User: A methionine sits on a loop of this site, just ahead of a glutamate and an arginine. The target is a THAP4-like heme-binding beta-barrel domain-containing protein from Acidimicrobiaceae, and the binder is an 86-residue minibinder.

Target: MTIREMLEGTWTGSGIGSYPEVAEFSYQERLRFESNGRPFLRMEQHTTGPDGSPLHTEVGYLRFVANGRLELVVAQPTGIVEVLEGGAEEAEGGVVISLTSLVVATTPSAKRVDAVQRRFTLRGDELMTELWMDAMERGMHQHLESRLRRG

Starting binder: MRKLIEIKRKTIEEKNYIIDLEIRVYQTPQGIRYEAYAKVIDKKTGEEVKVPPPDLFMNEDGTIDLFMIQPGPPIIVKGVPISEIR

A model of the two together, with the target as the first chain:
């Protein structure tokens, strides 16, 4: 089973967020990877708060390229666009995908984000996602961690 | 290298919160940029709510919406007439 086939589908669960001078918060997440048989997945992510109100959404494409490399493009309604690249490594019982931004671009009214790192840790029906960012010149810090299950 | 060219300030009174909004306007090599900061006071407790810099959404009528994550429901302010604070 390829990494693309293992990721395909819908993943739901919960996560926590933090950042310097921000109170820790929690959320529910739905993350979907959709395939049409080509060497990429459409990525769609939604989060809601404890009361069910919408918090965030992202859309993107995870691309499977030569020599085991992966590329990810992401767009956020907050005015942020990310271009990331990286690879996958087998870990005991699963796969770890690590991606580092080549470029982060922002619209004039968006928060300043200079860099993003993303990690996906896949084990069977469990998917953990992690995000680090350097936002508002505060340095690279982990911002989000989600623990998801298939379905 | 970016250069700060203006700071705009506005106090917004909402039902449950007082929000001191600050918009910093920068000249950068890529053009004009805006950064928003907010100090939020919970009216019930009188204490500051720690929030990240707001997400800005600009409306067609020249107002802005603010979105701020916190424990519990997000703090959302709609229709701030920021264009009048030049």
């Amino acid at each position: 089973m390829t990494i693309r086939e293992m990721l395909e589908g819908t993943w739901t669960g919960s996560g926590i967020g933090s950042y310097p001078e921000v109170a820790e918060f929690s959320y529910q997440e739905r993350l979907r990877f959709e395939s049409n048989g080509r060497p990429f997945l459409r990525m769609e992510q939604h989060t809601t708060g404890p009361d069910g109100s919408p918090l965030h959404t992202e859309v993107g494409y995870l691309r499977f390229v030569a020599n085991g490399r992966l590329e990810l493009v992401v767009a956020q309604p907050t005015g942020i666009v990310e271009v990331l690249e990286g690879g996958a490594e087998e870990a005991e019982g699963g796969v770890v995908i690590s991606l580092t931004s080549l470029v982060v671009a922002t619209t004039p009214s968006a928060k300043r984000v200079d860099a993003v790192q993303r990690r996906f840790t896949l084990r069977g029906d469990e998917l953990m996602t992690e995000l680090w960012m350097d936002a508002m010149e505060r340095g690279m810090h982990q911002h989000l961690e989600s623990r998801l299950r298939r379905g | 290298m970016r250069k700060l060219i203006e700071i705009k300030r506005k106090t917004i009174e909402e039902k449950n919160y007082i929000i001191d909004l600050e918009i910093r306007v920068y000249q950068t090599p890529q053009g004009i940029r805006y950064e928003a900061y907010a100090k939020v006071i919970d009216k019930k407790t009188g204490e500051e709510v720690k929030v990240p810099p707001p997400d800005l959404f600009m409306n067609e009528d020249g107002t802005i919406d603010l979105f701020m994550i916190q424990p519990g429901p997000p703090i959302i302010v709609k229709g701030v007439p920021i264009s009048e604070i030049r």

How should I read the effects of swaps in this binder?

Expert: Every structure and outcome here comes from a prediction model, so treat them as plausible guesses rather than measurements. Each step is made on the running best, initially the starting binder, and compared with it.

User: What about Y to N at position 37? The binder's Y37 rests on that methionine, the target's M136.

Expert: Predicted affinity is about the same, so the swap is not kept. N37 makes no steady contact, suggesting that the ring is dispensable here. Elsewhere, the binder's K50 gains contact with target E21 and V22, while its R2 loses a salt bridge to target E137.

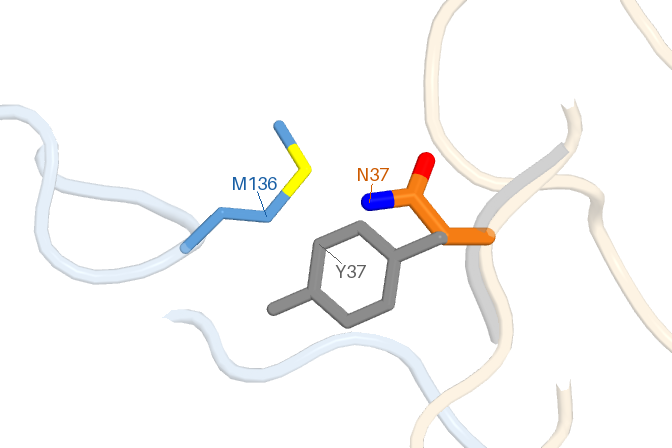
Y to N at position 37 beside target M136, with the old side chain gray, the new one orange and target residues blue. In every panel, a dashed line is a polar contact in that particular model; a bond that most other predictions lack is treated as absent in the text.

User: Take R to Q at position 33 and I to W at position 69. R33 hydrogen-bonds to target T106, T107 and A110, mostly through their backbone, and touches P108. I69 lies against target F25 and L55.

Expert: The binder is less likely to bind, by the model, and gets no reliable placement. Glutamine may be too short for those bonds, or tryptophan too bulky.

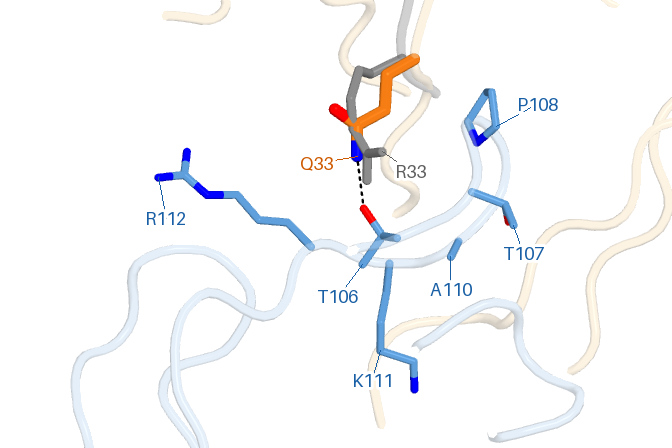
R to Q at position 33, with target T106, T107, P108 and A110.

User: Suppose we combine K to N at position 50, M to I at 58, I to L at 69 and P to L at 71. K50 grazes target E21 and A23, M58 meets target S109, I69 meets target F25 and L55, and P71 meets target A23.

Expert: That is a predicted loss. Without a trustworthy pose, no single swap can be blamed.

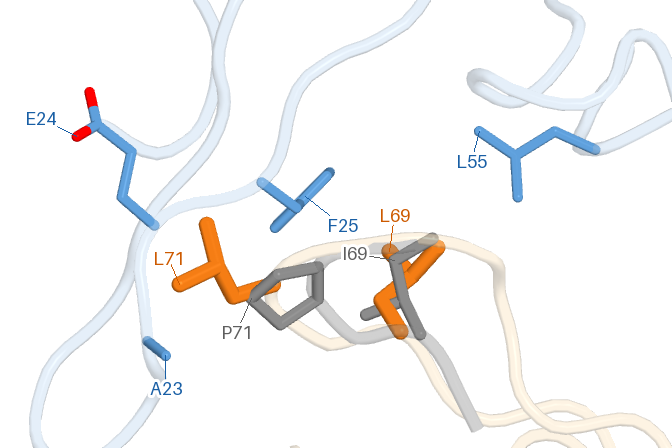
I to L at position 69 and P to L at 71, with target A23, F25 and L55.

User: And I to L at position 32 with Y to F at 37? I32 brushes target P108, and Y37 touches target M136.

Expert: The prediction hardly moves, and the starting binder remains the running best. L32 still brushes the proline, while F37 has no steady contact, again suggesting that position 37 contributes little.

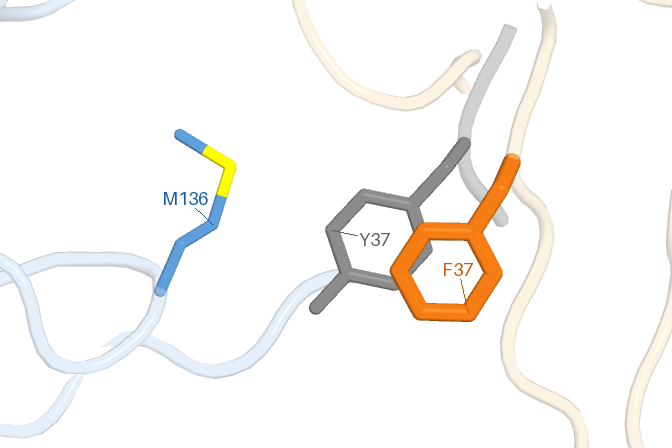
Y to F at position 37, with target M136.

User: What follows from A to L at position 36 and P to E at 74? A36 has no steady partner, and P74 sits against target L55.

Expert: Predicted affinity is lower, and the pose is uncertain. A charged glutamate could be a poor neighbor for leucine, though it is not tested alone.

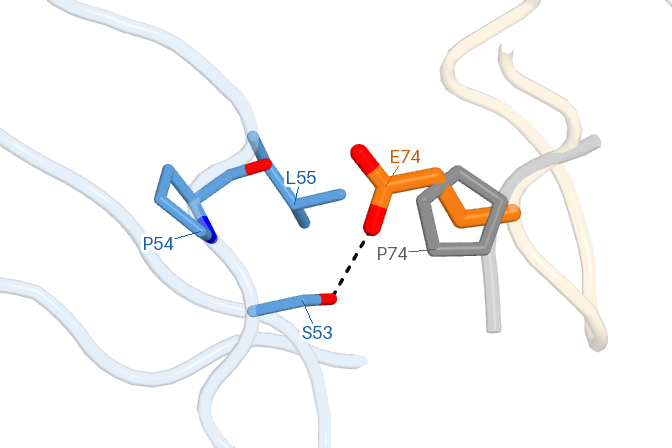
P to E at position 74, with target S53, P54 and L55.

User: Consider Y to N at position 34, L to Q at 56, F to Y at 67 and P to L at 73. Y34 pairs backbones with target P108 and touches S109, which L56 grazes. F67 contacts target L55, and P73 contacts target D51.

Expert: The model makes this variant less likely to bind and cannot place it confidently. Replacing nonpolar side chains with more polar ones may weaken the interface or the binder's fold.

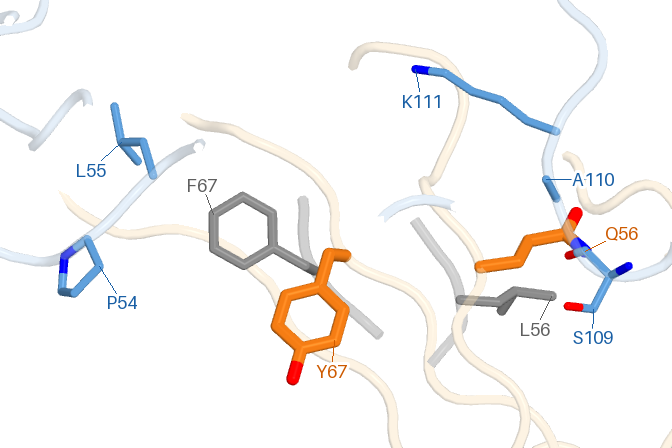
L to Q at position 56 and F to Y at 67, with target L55 and S109.

User: How about P to V at position 53 and F to D at 57? The binder's P53 bonds through its backbone to target K111 and leans on M136. F57 lightly touches target P77 and T78.

Expert: A predicted loss results, with no dependable pose. Losing proline's rigidity or putting a charge in place of an aromatic ring could each be responsible.

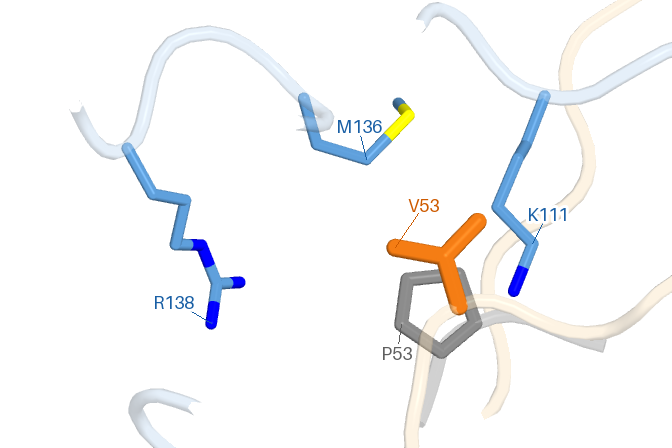
P to V at position 53, with target K111, M136 and R138.

User: What does A to F at position 36 do alone? A36 has no lasting target contact.

Expert: Predicted affinity is essentially unchanged, and the swap is left behind. The pose is too uncertain to show that the ring really fits.

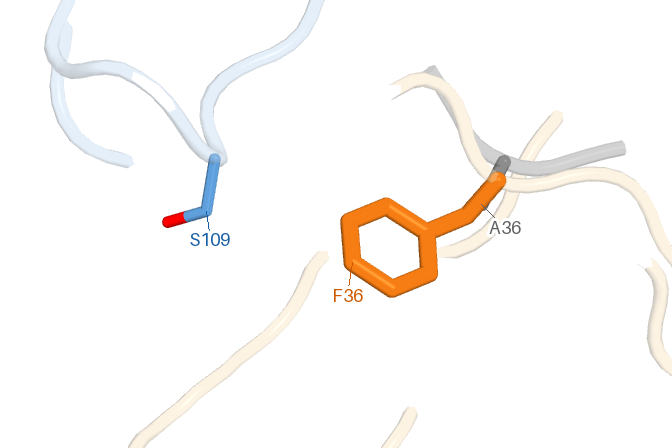
A to F at position 36, with target S109.

User: Take P to M at position 52 and P to K at 71. These prolines touch target V22 and A23, respectively.

Expert: This is a large predicted gain, and both swaps enter the running best. M52 keeps target V22 and also reaches Y19, F25 and H143. K71 only skims target A23, E24 and F25, while the binder's K50 settles against target E21 and V22. A flexible, nonpolar methionine reaching an aromatic patch is the likeliest explanation, although the swaps are not separated.

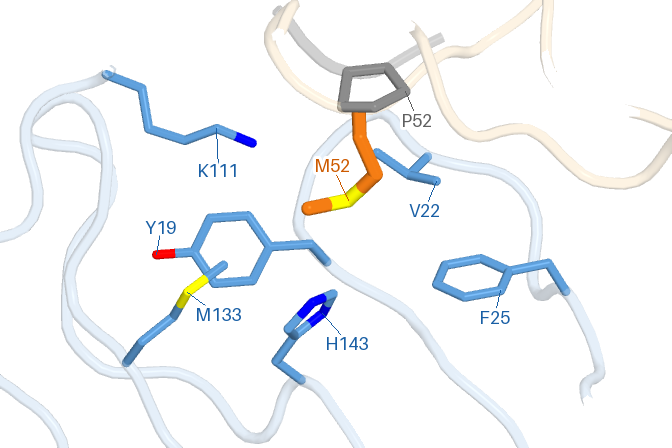
P to M at position 52, with target Y19, V22, F25 and H143.

User: What about M to F at position 58, which rests against target S109?

Expert: Predicted affinity is far lower. F58 still touches the serine, but the binder's M52 loses target F25. The rigid ring may shift the binder enough to disturb packing elsewhere.

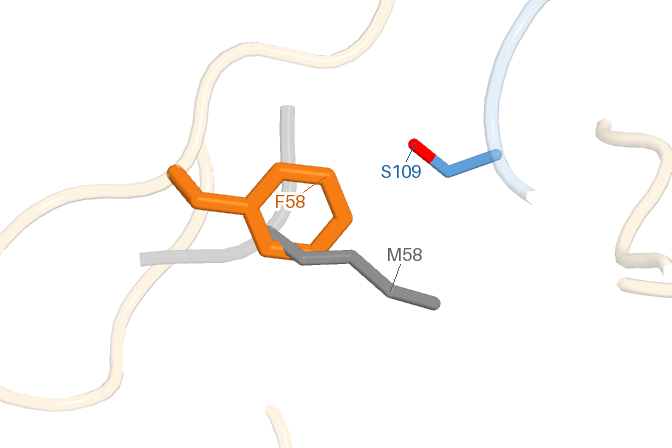
M to F at position 58, with target S109.

User: Now R to F at position 33 and Q to P at 70. R33 hydrogen-bonds to target T106 and T107 and touches P108, while Q70 grazes target F25.

Expert: The binder is much less likely to bind, by the model. F33 lies against target T107 and P108, but its side chain cannot donate hydrogen bonds, a plausible cost. P70 still grazes target F25 yet may constrain its loop, and the binder's K50 loses its packing on target E21.

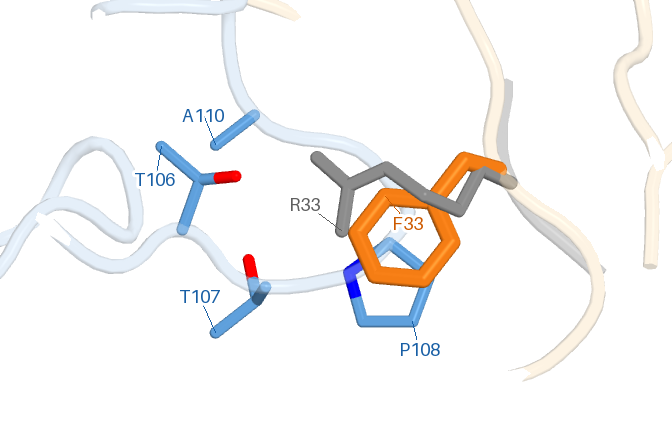
R to F at position 33, with target T106, T107 and P108.

User: And Y to S at position 37 with P to A at 53? Both old residues touch target M136, and P53 also touches target R138 and bonds to K111.

Expert: The pair brings a large predicted loss. S37 has no steady contact, and A53 keeps target K111 and M136 but loses R138. The binder's K50 also slips off target E21. Since position 37 tolerates earlier swaps, the missing proline is the stronger suspect.

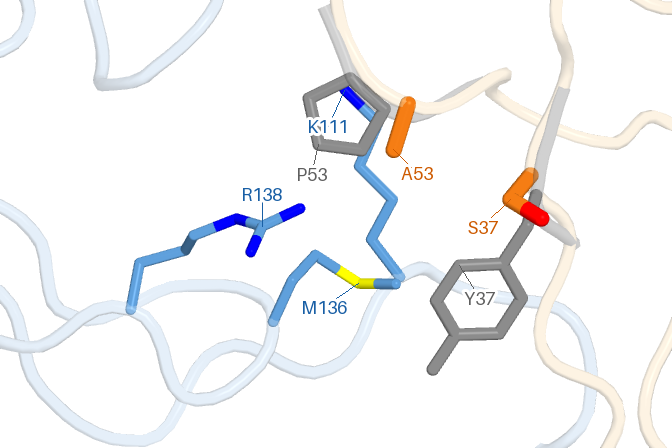
P to A at position 53 and Y to S at 37, with target K111, M136 and R138.

User: Suppose we make F to Y at position 67 and P to I at 74. Both old residues contact target L55.

Expert: Predicted affinity falls sharply. I74 holds on to the leucine while Y67 does not, and added packing on target M136 and K111 fails to compensate. The hydroxyl may suit this nonpolar spot poorly, or the loop may need its proline.

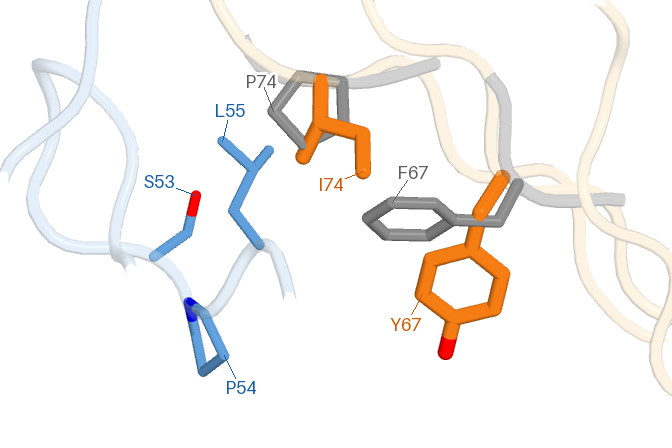
P to I at position 74 and F to Y at 67, with target P54 and L55.

User: What of K to Y at position 50 and P to H at 73? K50 lies along target E21 and V22, with a salt bridge to E21. P73 touches target D51.

Expert: By the model, binding is less likely. Y50 gains a backbone bond to target A23, and H73 hydrogen-bonds to target D51. But the salt bridge goes, the binder's M52 loses target F25 and H143, and its P74 loses target L55. Those losses seem to outweigh the new bonds.

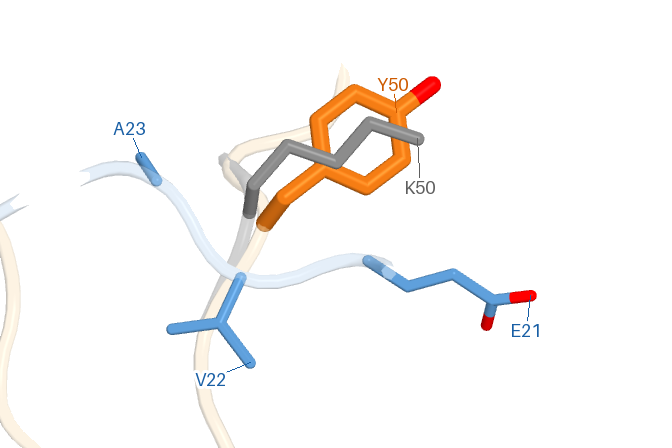
K to Y at position 50, with target E21, V22 and A23.

User: Consider A to G at position 36, V to I at 51, F to L at 57 and K to F at 71. The old residues make only light contacts, respectively with target M136, E21 and V22, P77 and T78, and A23 through F25.

Expert: Together they give a large predicted loss. G36 and L57 have no steady partners, I51 changes little, and F71 grazes target L55. The binder's K50 and Q70 gain bonds to target A23, and Q70 meets target F25. However, its M52 and I69 lose that ring and its F67 loses target L55, so disrupted nonpolar packing is a likely cause.

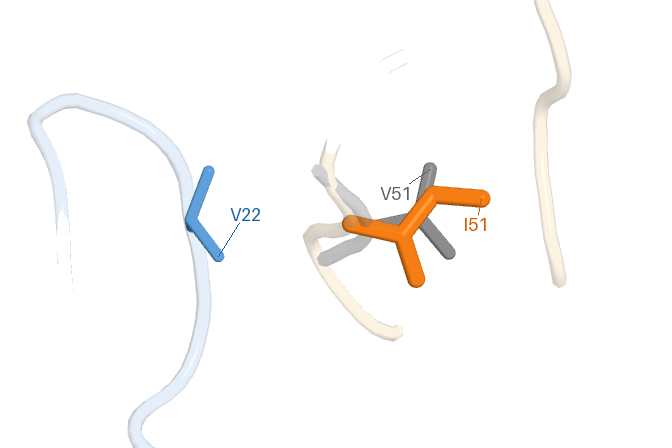
V to I at position 51, with target V22.

User: How about E to I at position 35? E35 now only brushes target R112 and M136.

Expert: Predicted affinity is higher, and I35 joins the running best. It packs against target M136, which plausibly suits a nonpolar neighbor better than a charged one. Isoleucine also favors strands like the one it occupies. The binder's K50 gains a backbone bond to target A23, though its M52 loses target Y19.

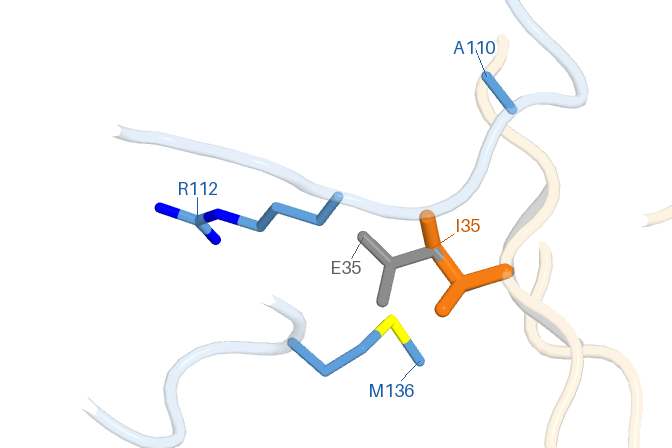
E to I at position 35, with target R112 and M136.

User: Take I to Q at position 35, K to R at 50, M to L at 58 and Q to G at 70. I35 touches target M136, and K50 runs along target E21 to A23. M58 meets target S109, and Q70 grazes target F25.

Expert: The set is a predicted gain, and all four swaps are carried forward. Q35 lies against target R112 instead, while R50, L58 and G70 retain their predecessors' contacts. The binder's Y34 gains packing on target P108 and its P53 on target R138, while its R33 trades some hydrogen bonds for one to the backbone of target T106. The contacts do not single out a cause, but position 35 evidently need not be nonpolar.

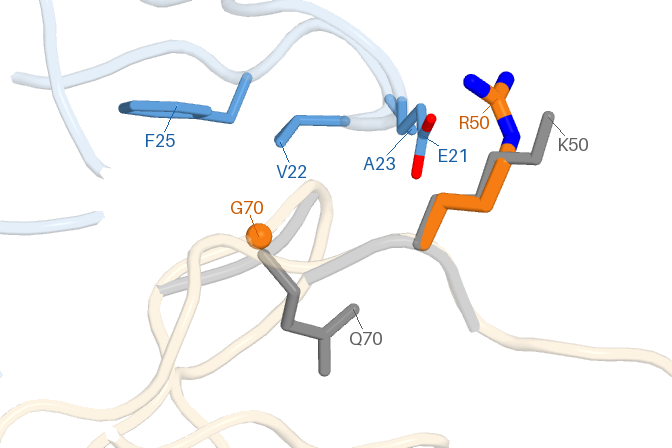
K to R at position 50 and Q to G at 70, with target E21, V22, A23 and F25.

User: What about P to D at position 29, I to E at 32, F to R at 67 and I to L at 69? P29 has no steady partner, and I32 brushes target P108. F67 and I69 touch target L55, with I69 also on F25.

Expert: This variant is far less likely to bind, by the model, and has no credible pose. Charges replacing nonpolar residues could upset the fold or the packing around the target's leucine.

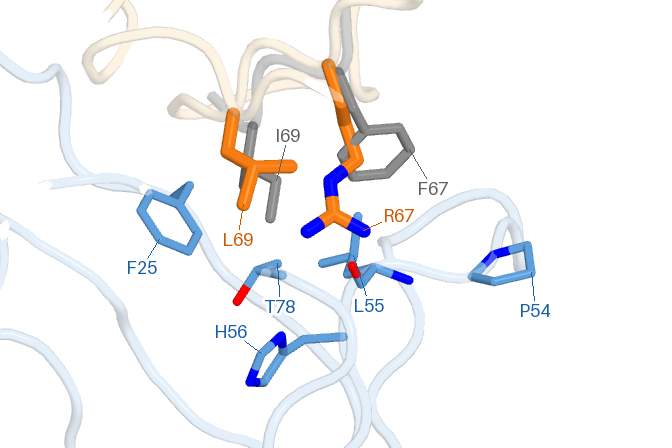
I to L at position 69 and F to R at 67, laid onto the earlier design's pose, with target F25 and L55.

User: And R to F at position 33, Y to F at 37, V to M at 51 and I to D at 69? R33 bonds to target T106 and touches P108. Y37 meets target M136, V51 grazes target V22, and I69 contacts target F25 and L55.

Expert: Predicted affinity is much lower, and the placement is unresolved. Losing arginine's hydrogen bonding and putting aspartate against a nonpolar patch are both plausible causes.

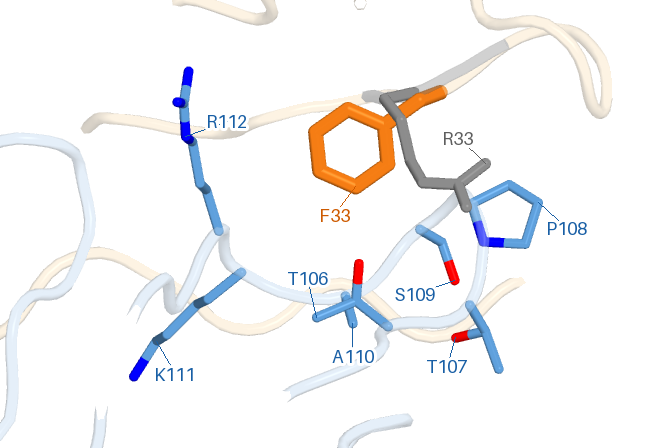
R to F at position 33, laid onto the earlier design's pose, with target T106 and P108.

User: Which design comes out best overall, and what does this target want?

Expert: The best carries Q35, R50, M52, L58, G70 and K71. Its predicted affinity is far higher than the starting binder's, and its modelled interface is confident.

Final binder: MRKLIEIKRKTIEEKNYIIDLEIRVYQTPQGIRYQAYAKVIDKKTGEEVRVMPPDLFLNEDGTIDLFMIGKGPPIIVKGVPISEIR

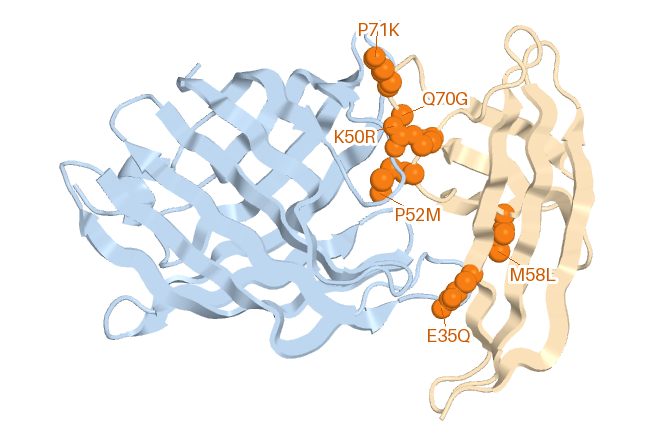
The whole final complex, with the target pale blue, the binder pale orange and side chains that differ from the start as orange spheres.

The predictions favor nonpolar packing around target F25 and L55. That means a flexible methionine at binder position 52, reaching target V22, F25 and H143, together with the binder's F67, I69 and P74.

Along the target's loop from T106 to R112, they favor the binder's R33 as a hydrogen-bond donor, Y34 pairing backbones with target P108, and P53 bonding to target K111. The binder's D55 forms a salt bridge with that lysine but is never varied. Position 50 appears to suit a long, positive side chain near target E21, and position 58 methionine or leucine. Position 35 accepts uncharged isoleucine or glutamine, while position 37 seems forgiving.

The predictions argue against phenylalanine at binder position 58. Less firmly, because those swaps come in groups, they also discourage replacing the binder's R33 or P53, adding polarity or charge at its positions 67 and 69, and gaining hydrogen bonds at the expense of packing on target F25 and L55.